Target, a cytoplasmic protein from Flavobacteriaceae (possibly a single domain of it): MQEPLFDHKLLIEMAWYKMPFGAHKGRFLSELPEAYYVWFRRQGFPEGKLGNYMQSVYDMKVNGIEEMLREIRRNTVNDRPVF

Starting antibody Fv (chains numbered sequentially, with H: for heavy, L: for light and no prefix for target residues): VH: EVQLVESGGGLVQPGGSLRLSCAASGFTFSDDFMNWVRQAPGKGLEWVGEIRNKYVSYTTHYAESVKGRFTISRDDSKNSLYLQMNSLKTEDTAVYYCARDFSRFGASPDGDDNESPWGQGTTVTVSS VL: DIVMTQTPLSLSVTPGQPASISCKSSQSLQDSVGINYLNWVLQKPGQSPQRLIYEASKRDSGVPDRFSGSGSGTDFTLKISRVEAEDVGVYYCMQLDLPHTFGQGTKLEIK

This is the structural model for those sequences.
């Protein structure tokens, strides 16, 4: 069995996951402003799937690799996750 | 038009209980974080607590002065916010307001012109 | 809890004159990207509170441009360039970390 650093299915889900509420409702998590993420980090990210995805996307933004999520979306247009 | 209408205030003895309600309209209530704020007679504003939406598991937060005595809940199907107040003290005497989230990030985009009105308030009096 | 300290607690201002209200927080309200989590709220006589300023300096919709907010970190100011009769009431600063806290309020009166 491979030892991937990230679950491939999880990355695709994160790439297509949209913010379900607030001022940025309907936007992909990769497209939320950094200030919005900093606010949630200060207050604590939500529990559950949304919060886990937000934390992961924030970590990718901080490390300068969030473009990977956009590339994943471009390569999976016909295989979008159902949430 | 966003409207918040509080009700359920009244006179109660120390140690008693009271349940406040807030009826919401004009925005997507189920998406919003909701707050209770109170104002004692002749005093300033004091935040009581918040309840978040279903997407973040209805997480609640409380001011230390009410923690363990007050419980915030909501019924999204009725667009209603509630404050259950137990073990009331004379210090809890105040006008109680409900309010939407105070930050721009939590407020629902469905409200008019980024409206963030508070309700008109309901009066709770705790005395012997 | 973050303590919010307002000065002065009371102002009496001649119509057309400026007013200035200071708010100091016991901890920085500024995040790593420079946003300050500070609101100004006005409660007019007999009315519910209303937000005037968010993020320290941004006016809400419908708020006249004679109101301006400034400051960062722990020191914030609300200015009214030309006070009008409709501006009477109590002004509160409010910080947005949990638990939320307010300043004591500044009562503005017309003289």
């Amino acid at each position: 069995m491979q030892e991937p650093l990230f679950d491939h299915k999880l990355l695709i889900e994160m790439a297509w996951y949209k913010m379900p509420f607030g001022a940025h409702k309907g936007r992909f998590l990769s497209e939320l402003p950094e200030a919005y993420y900093v606010w949630f980090r200060r207050q604590g990210f939500p529990e559950g799937k949304l919060g886990n995805y937000m934390q992961s996307v924030y970590d990718m933004k901080v490390n300068g690799i969030e473009e990977m999520l956009r590339e994943i979306r471009r390569n999976t247009v016909n295989d979008r996750p159902v949430f | 038009e966003v409207q918040l209408v509080e009700s359920g205030g009244g006179l109660v003895q120390p140690g008693g209980s009271l349940r406040l309600s807030c009826a919401a309209s004009g925005f997507t209530f189920s998406d919003d974080f909701m707050n209770w704020v109170r104002q004692a007679p002749g005093k300033g504003l004091e935040w009581v607590g918040e309840i978040r939406n279903k997407y973040v598991s209805y997480t609640t937060h409380y001011a230390e002065s009410v923690k363990g005595r007050f419980t915030i809940s909501r019924d999204d199907s009725k667009n209603s916010l509630y404050l259950q107040m137990n073990s009331l003290k004379t210090e809890d005497t105040a006008v109680y307001y409900c309010a939407r989230d105070f930050s721009r990030f939590g407020a629902s985009p469905d409200g008019d012109d980024n409206e963030s009105p508070w309700g008109q308030g309901t009066t709770v009096t705790v005395s012997s | 809890d973050i303590v919010m300290t307002q000065t002065p607690l009371s102002l009496s201002v001649t119509p057309g004159q400026p007013a200035s209200i200071s708010c100091k927080s016991s901890q920085s309200l500024q995040d790593s990207v420079g946003i300050n989590y500070l609101n100004w709220v006005l409660q007019k006589p007999g009315q519910s509170p209303q937000r005037l300023i968010y993020e320290a300096s941004k006016r809400d919709s419908g708020v006249p441009d004679r109101f301006s907010g400034s400051g960062s970190g722990t020191d914030f100011t609300l200015k009214i360039s030309r006070v009008e009769a409709e501006d009477v009431g109590v002004y509160y600063c409010m910080q947005l970390d949990l638990p939320h806290t307010f300043g004591q309020g500044t009562k503005l009166e017309i003289k």

All structures and binding effects here were predicted from computer models, and none were measured.

## Mutant 1

H:Arg104Pro + L:Val33Leu scored above the starting design and became the parent sequence. In CDR-L1, leucine kept valine's contacts with Glu34 and Ala35 and also reached Val38, a turn further along the target helix. In CDR-H3, proline gave up arginine's marginal contact with Ala23, and neighboring H:Phe105 lost its backbone hydrogen bond to that residue. Better hydrophobic coverage of the helix probably helped, although neither substitution was tested alone.

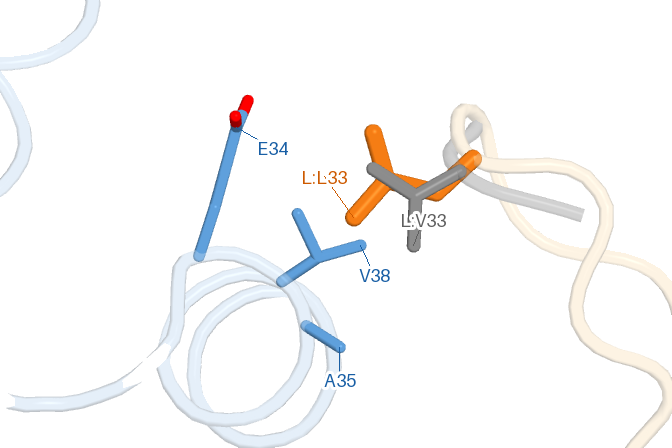
L:Val33Leu beside Glu34, Ala35 and Val38, with the old side chain gray, the new one orange and target residues blue. In every panel, a dashed line is a polar contact in that particular model; the text follows the consensus of the predictions, so the two can differ.

## Mutant 2

H:Ala107Val + H:Ser116Asn left computed binding about level, and the parent sequence stayed. H:Ala107 had made a backbone hydrogen bond with Gly22, whereas valine only brushed Gly22 and Ala23, suggesting that bond was dispensable. H:116, also in CDR-H3, had no stable target contact with either side chain.

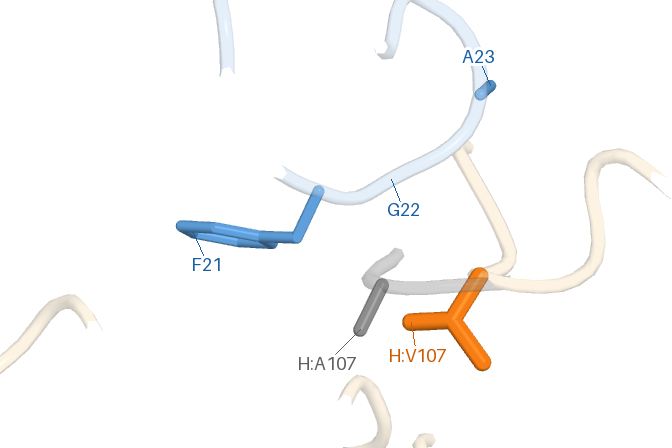
H:Ala107Val near Phe21, Gly22 and Ala23.

## Mutant 3

H:Tyr55Glu + L:Tyr37Phe was predicted to diminish binding. In CDR-H2, glutamate kept tyrosine's contact with Phe21 but lost Pro20, while L:37 in CDR-L1 held Trp39 and traded Arg42 for Val38. The pose shifted, adding hydrogen bonds from H:Arg52 but breaking the H:Asp31 salt bridge to Lys25 and separating H:Phe105 from Trp39. A carboxylate may have been a poor match for the nonpolar Pro20/Phe21 patch.

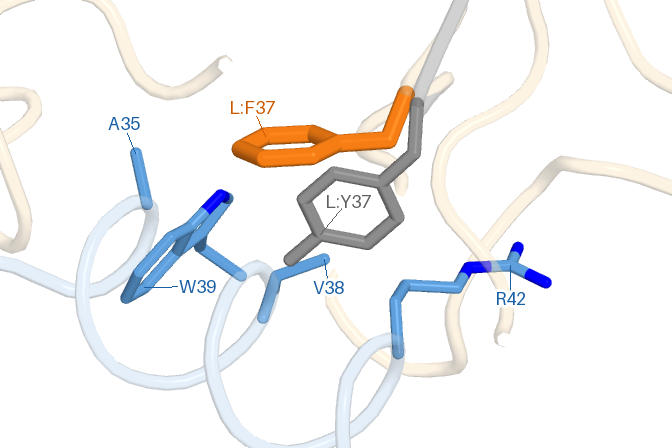
L:Tyr37Phe near Val38, Trp39 and Arg42, with the old binder overlaid on the new pose.

## Mutant 4

With H:Phe105Tyr + L:Leu33Gly, computed binding went down. Tyrosine stayed against Tyr36 and Trp39 and restored the backbone bond to Ala23, but lost Ala35. Glycine, having no side chain, gave up leucine's packing on Glu34, Ala35 and Val38. Uncovering this helix face was the likely cost.

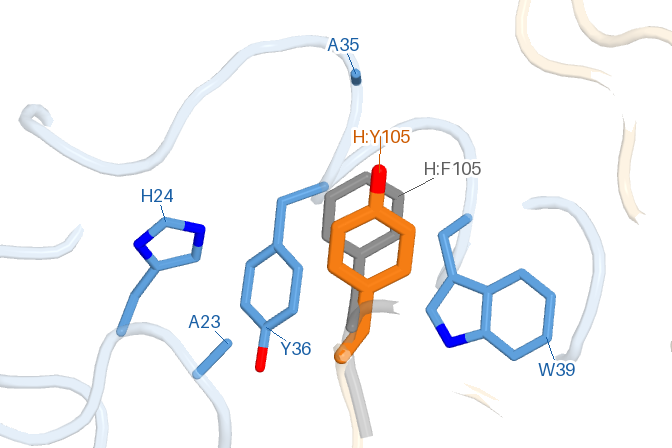
H:Phe105Tyr among Ala23, Ala35, Tyr36 and Trp39.

## Mutant 5

H:Ser108Gln + L:Tyr37Pro scored about the same as the parent sequence and was not kept. H:108 remained at the fringe, near Gly22. Proline retained Arg42 and exchanged Trp39 for Val38. Meanwhile H:Phe33 picked up Trp39 and Phe40, perhaps offsetting losses that included the salt bridge to Lys25.

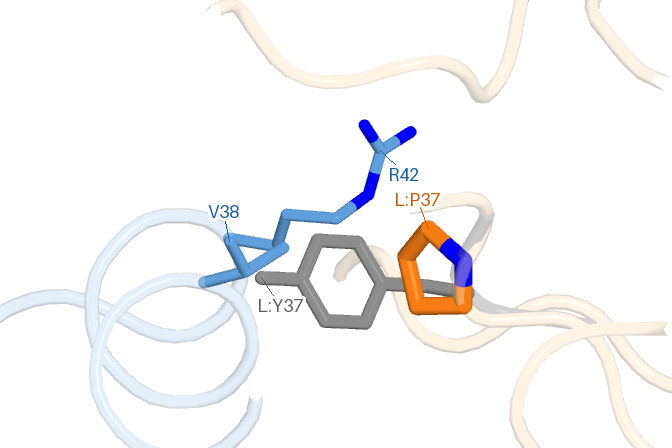
L:Tyr37Pro near Val38 and Arg42, with the old binder overlaid on the new pose.

## Mutant 6

H:Tyr55Leu + H:Ser103Val scored far below the parent sequence. Tyrosine had rested on Pro20 and Phe21, and the small CDR-H3 serine on Trp39. The mutant could not be placed reliably on the target, so lost aromatic packing or crowding by the branched valine remained guesses.

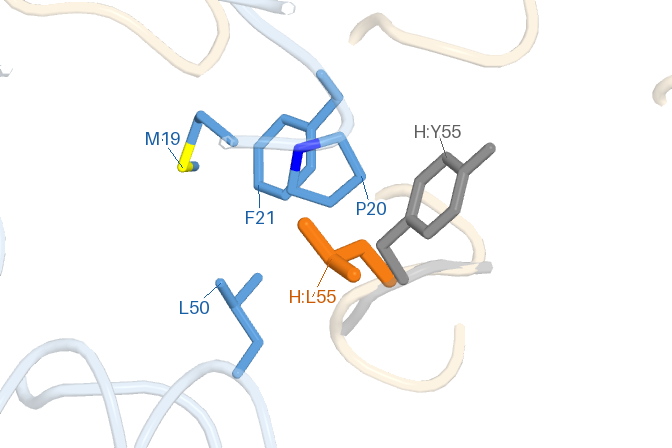
H:Tyr55Leu, overlaid on the earlier pose, near Pro20, Phe21 and Leu50.

## Mutant 7

H:Asp31Gln + H:Phe105Val + H:Ala107Gln lowered computed binding. In CDR-H1, neutral glutamine still touched Phe21 but lost the salt bridge to Lys25. Valine kept none of phenylalanine's packing on Ala35, Tyr36 and Trp39. H:Gln107 took over that patch, hydrogen bonding to the Ala35 backbone and lying against both aromatics, but this apparently fell short of replacing what was removed.

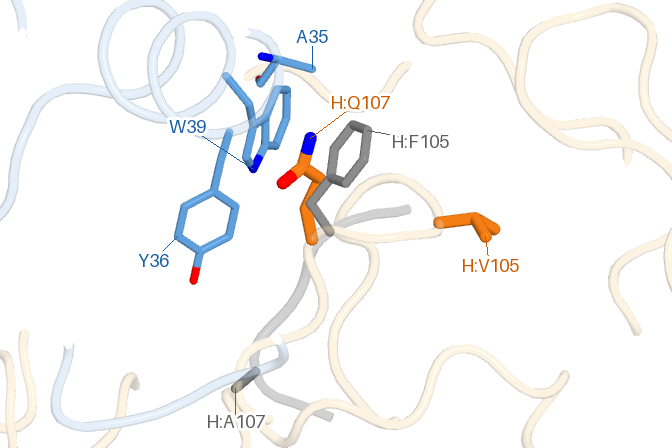
H:Ala107Gln and H:Phe105Val near Ala35, Tyr36 and Trp39, with the old binder overlaid on the new pose.

## Mutant 8

H:Ser108Thr + L:Leu29Lys + L:Tyr37Phe was predicted to diminish binding sharply. Lysine put a positive charge near Arg42, which leucine had only grazed. L:Phe37 gained Ala35 and Val38 but let go of Arg42, and the L:Gln30 backbone lost its hydrogen bond to that arginine. Threonine shed only a faint Gly22 contact, so repulsion and lost contacts around Arg42 seemed the best explanation.

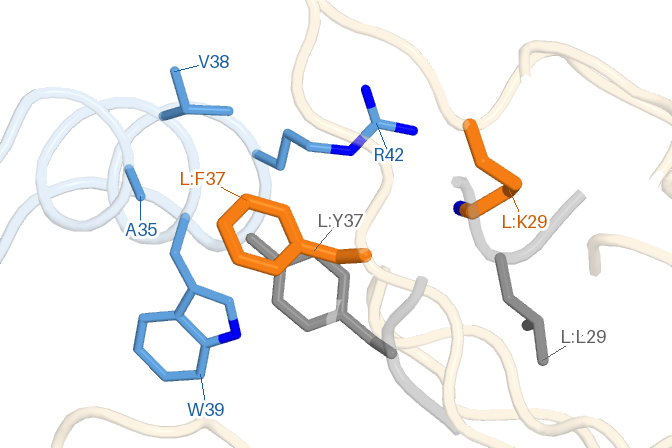
L:Tyr37Phe and L:Leu29Lys with Ala35, Val38, Trp39 and Arg42.

## Mutant 9

For H:Asp31Trp + H:Phe105Tyr + L:Leu33Lys, computed binding fell steeply. The substitutions removed the acidic partner of Lys25 and put more polar groups at positions that had covered the helix from Glu34 to Trp39. No trustworthy pose emerged, leaving the new contacts and the cause unresolved.

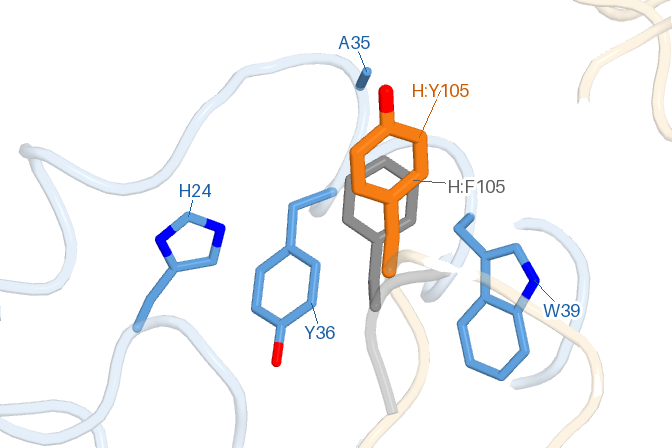
H:Phe105Tyr near His24, Ala35, Tyr36 and Trp39.

## Mutant 10

H:Phe33Ile + H:Tyr55Ile + L:Ser28Trp scored far below the parent sequence. Both heavy-chain aromatics had leaned on Phe21, and the L:Ser28 backbone had hydrogen bonded to Arg42. Isoleucine may have replaced those flat rings poorly, but the modelled complex was too uncertain to tell.

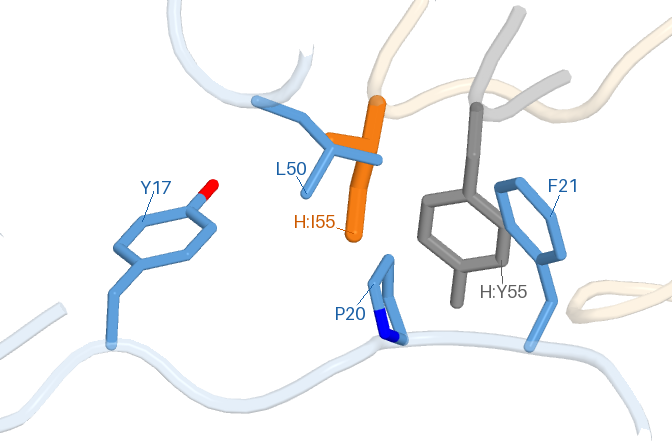
H:Tyr55Ile near Tyr17, Pro20, Phe21 and Leu50.

## Mutant 11

H:Val56Trp + H:Ala107Val + L:Lys58Asn was predicted to boost binding greatly and became the new parent sequence. In CDR-H2, valine had touched only Phe21 and Pro46. The much larger tryptophan added Phe40 and Phe45 and hydrogen bonded to the backbone of Gly44 and Phe45. An indole suits such a site, offering a broad face to aromatic neighbors and an NH to loop carbonyls.

Hydrogen bonds to the target backbone also appeared from H:Asp31 to Gly22, H:Arg52 to Gln43 and H:Tyr55 to Glu47. The Lys25 salt bridge went, as did the packing of H:Phe33 and H:Asn53 on Phe21.

H:Val107 traded its predecessor's Gly22 bond for a light touch on Ala23 and had been part of the neutral mutant 2, while L:58 in CDR-L2 had no stable contact before or after. Tryptophan was therefore the probable driver, though it was not isolated.

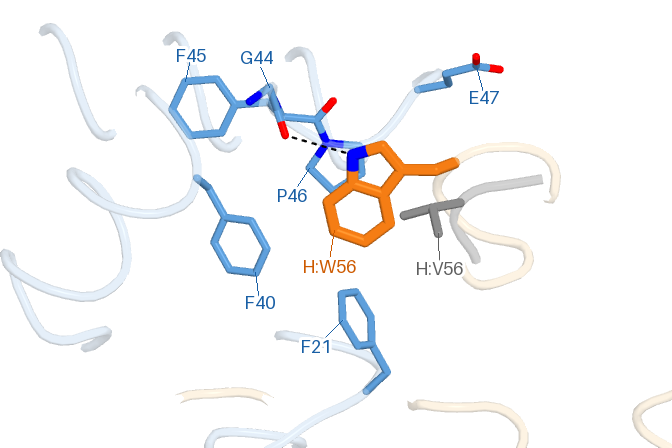
H:Val56Trp among Phe21, Phe40, Gly44, Phe45 and Pro46.

## Mutant 12

L:Leu33Tyr + L:Asp97Trp scored far below the new parent sequence. Tyrosine gained a hydrogen bond to Glu34 but lost Ala35. In CDR-L3, tryptophan lay against Arg42 where aspartate had formed a salt bridge, and H:Trp56 lost its bond to Phe45. Extra bulk seemingly could not replace the charge pairing.

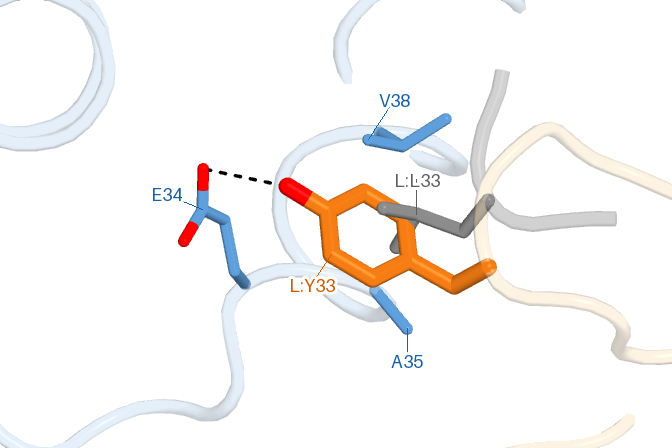
L:Leu33Tyr beside Glu34, Ala35 and Val38.

## Mutant 13

With H:Trp56Ser + H:Ser57Lys + L:Asp31Leu, computed binding dropped a long way. H:Ser56 merely skimmed Pro46 and Glu47, forfeiting the indole's packing and hydrogen bonds, probably the main loss. H:Lys57 touched Glu47 without the former hydrogen bond or a salt bridge, despite their opposite charges. L:Leu31 kept Val38 and added Arg42.

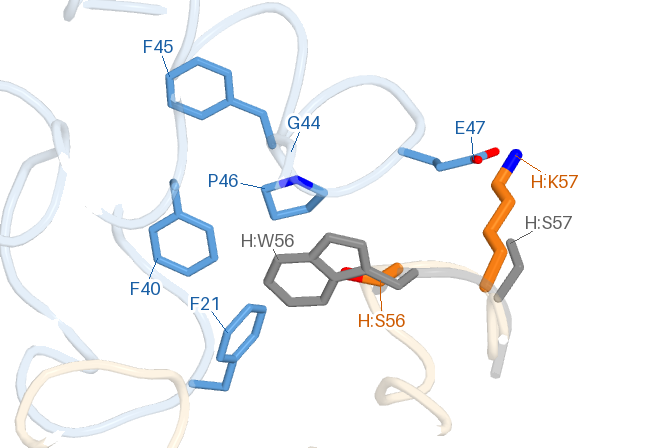
H:Trp56Ser and H:Ser57Lys near Phe21, Phe40, Pro46 and Glu47.

## Mutant 14

H:Trp56Ala + L:Leu33Val + L:His100Phe was predicted to diminish binding greatly. Alanine reached only Pro46, valine lost Val38, and L:100 gained just a glancing contact with Gln43. H:Tyr55 also lost Leu50 and its bond to Glu47, although the Lys25 salt bridge returned. This again pointed to a need for a large side chain at H:56.

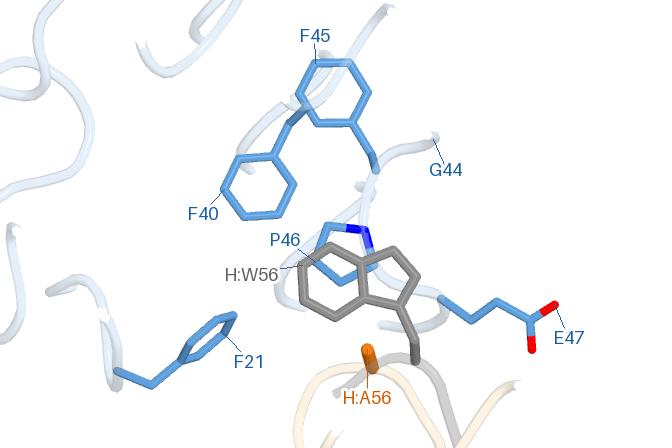
H:Trp56Ala near Phe21, Phe40, Phe45 and Pro46.

## Mutant 15

H:Asn53Asp + L:Ser28Gly sent computed binding far down. H:53 lost a marginal contact with Phe21, and L:28 grazed Arg42 as before. Elsewhere, H:Asp31 lost its Gly22 bond and H:Tyr55 left Leu50. These modest changes did not readily explain so large a drop.

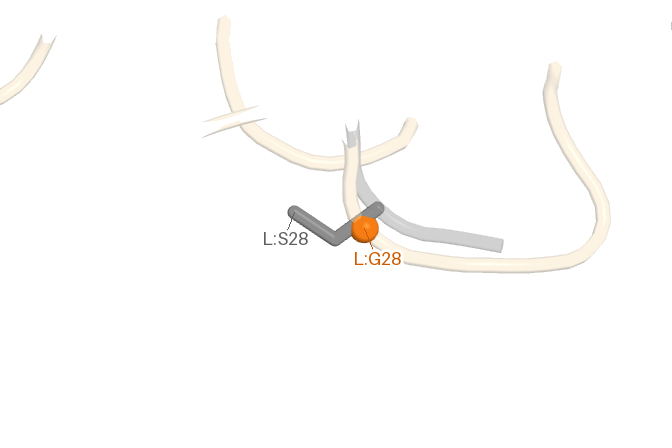
L:Ser28Gly, with no target residue close enough to draw.

## Mutant 16

H:Ser103Glu + L:Tyr37Glu scored far below the parent sequence. Both positions gave up Trp39 for salt bridges to Arg42, and H:Glu103 also hydrogen bonded to Gln43. H:Phe33 and H:Trp56 picked up Trp39, but L:Asp97 lost its own bridge to Arg42 and H:Phe105 lost Ala35. Crowding acids around one arginine may have cost more in repulsion and desolvation than the new pairs returned.

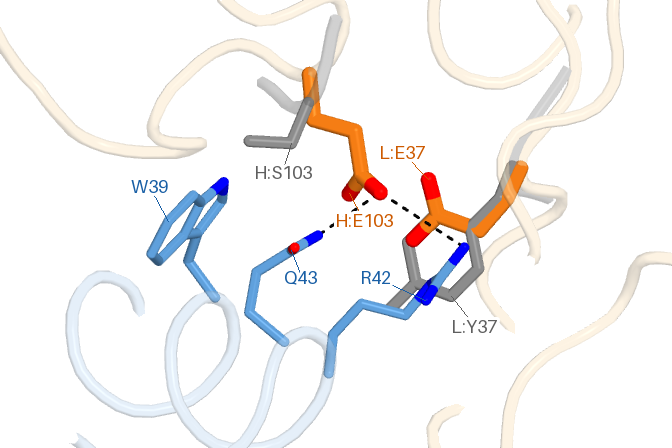
L:Tyr37Glu and H:Ser103Glu near Trp39, Arg42 and Gln43, with the old binder overlaid on the new pose.

## Final design

Mutant 11 was the best overall, scoring far above the start. It carried H:Val56Trp + H:Arg104Pro + H:Ala107Val + L:Val33Leu + L:Lys58Asn.

Final sequence: VH: EVQLVESGGGLVQPGGSLRLSCAASGFTFSDDFMNWVRQAPGKGLEWVGEIRNKYWSYTTHYAESVKGRFTISRDDSKNSLYLQMNSLKTEDTAVYYCARDFSPFGVSPDGDDNESPWGQGTTVTVSS VL: DIVMTQTPLSLSVTPGQPASISCKSSQSLQDSLGINYLNWVLQKPGQSPQRLIYEASNRDSGVPDRFSGSGSGTDFTLKISRVEAEDVGVYYCMQLDLPHTFGQGTKLEIK

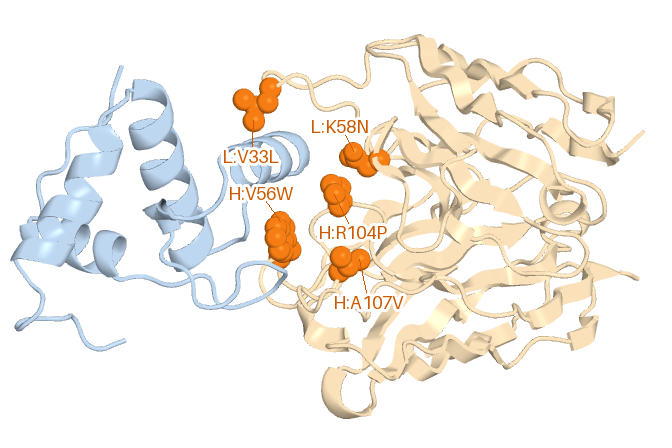
The final complex, with the target pale blue, the binder pale orange and substituted side chains as orange spheres.

The predictions favored tryptophan at H:56, packed among Phe21, Phe40, Phe45 and Pro46 and hydrogen bonded to the loop backbone. Beside it they favored aromatic H:Tyr55 over Pro20, Phe21 and Leu50, with hydrogen bonds from H:Asp31, H:Arg52 and H:Ser57 nearby. Along the helix, they preferred leucine at L:33, phenylalanine at H:105 and a small serine at H:103 against Trp39. At Arg42, they favored an acidic partner at L:97, with packing from L:Tyr37.

Changes to avoid were shrinking H:56, H:105 or L:33, removing the ring at H:55, and placing a positive charge or a cluster of acids beside Arg42. Even peripheral H:Asn53 and L:Ser28 scored poorly when replaced together. Every mutant combined substitutions, so these preferences for individual positions remained inferences.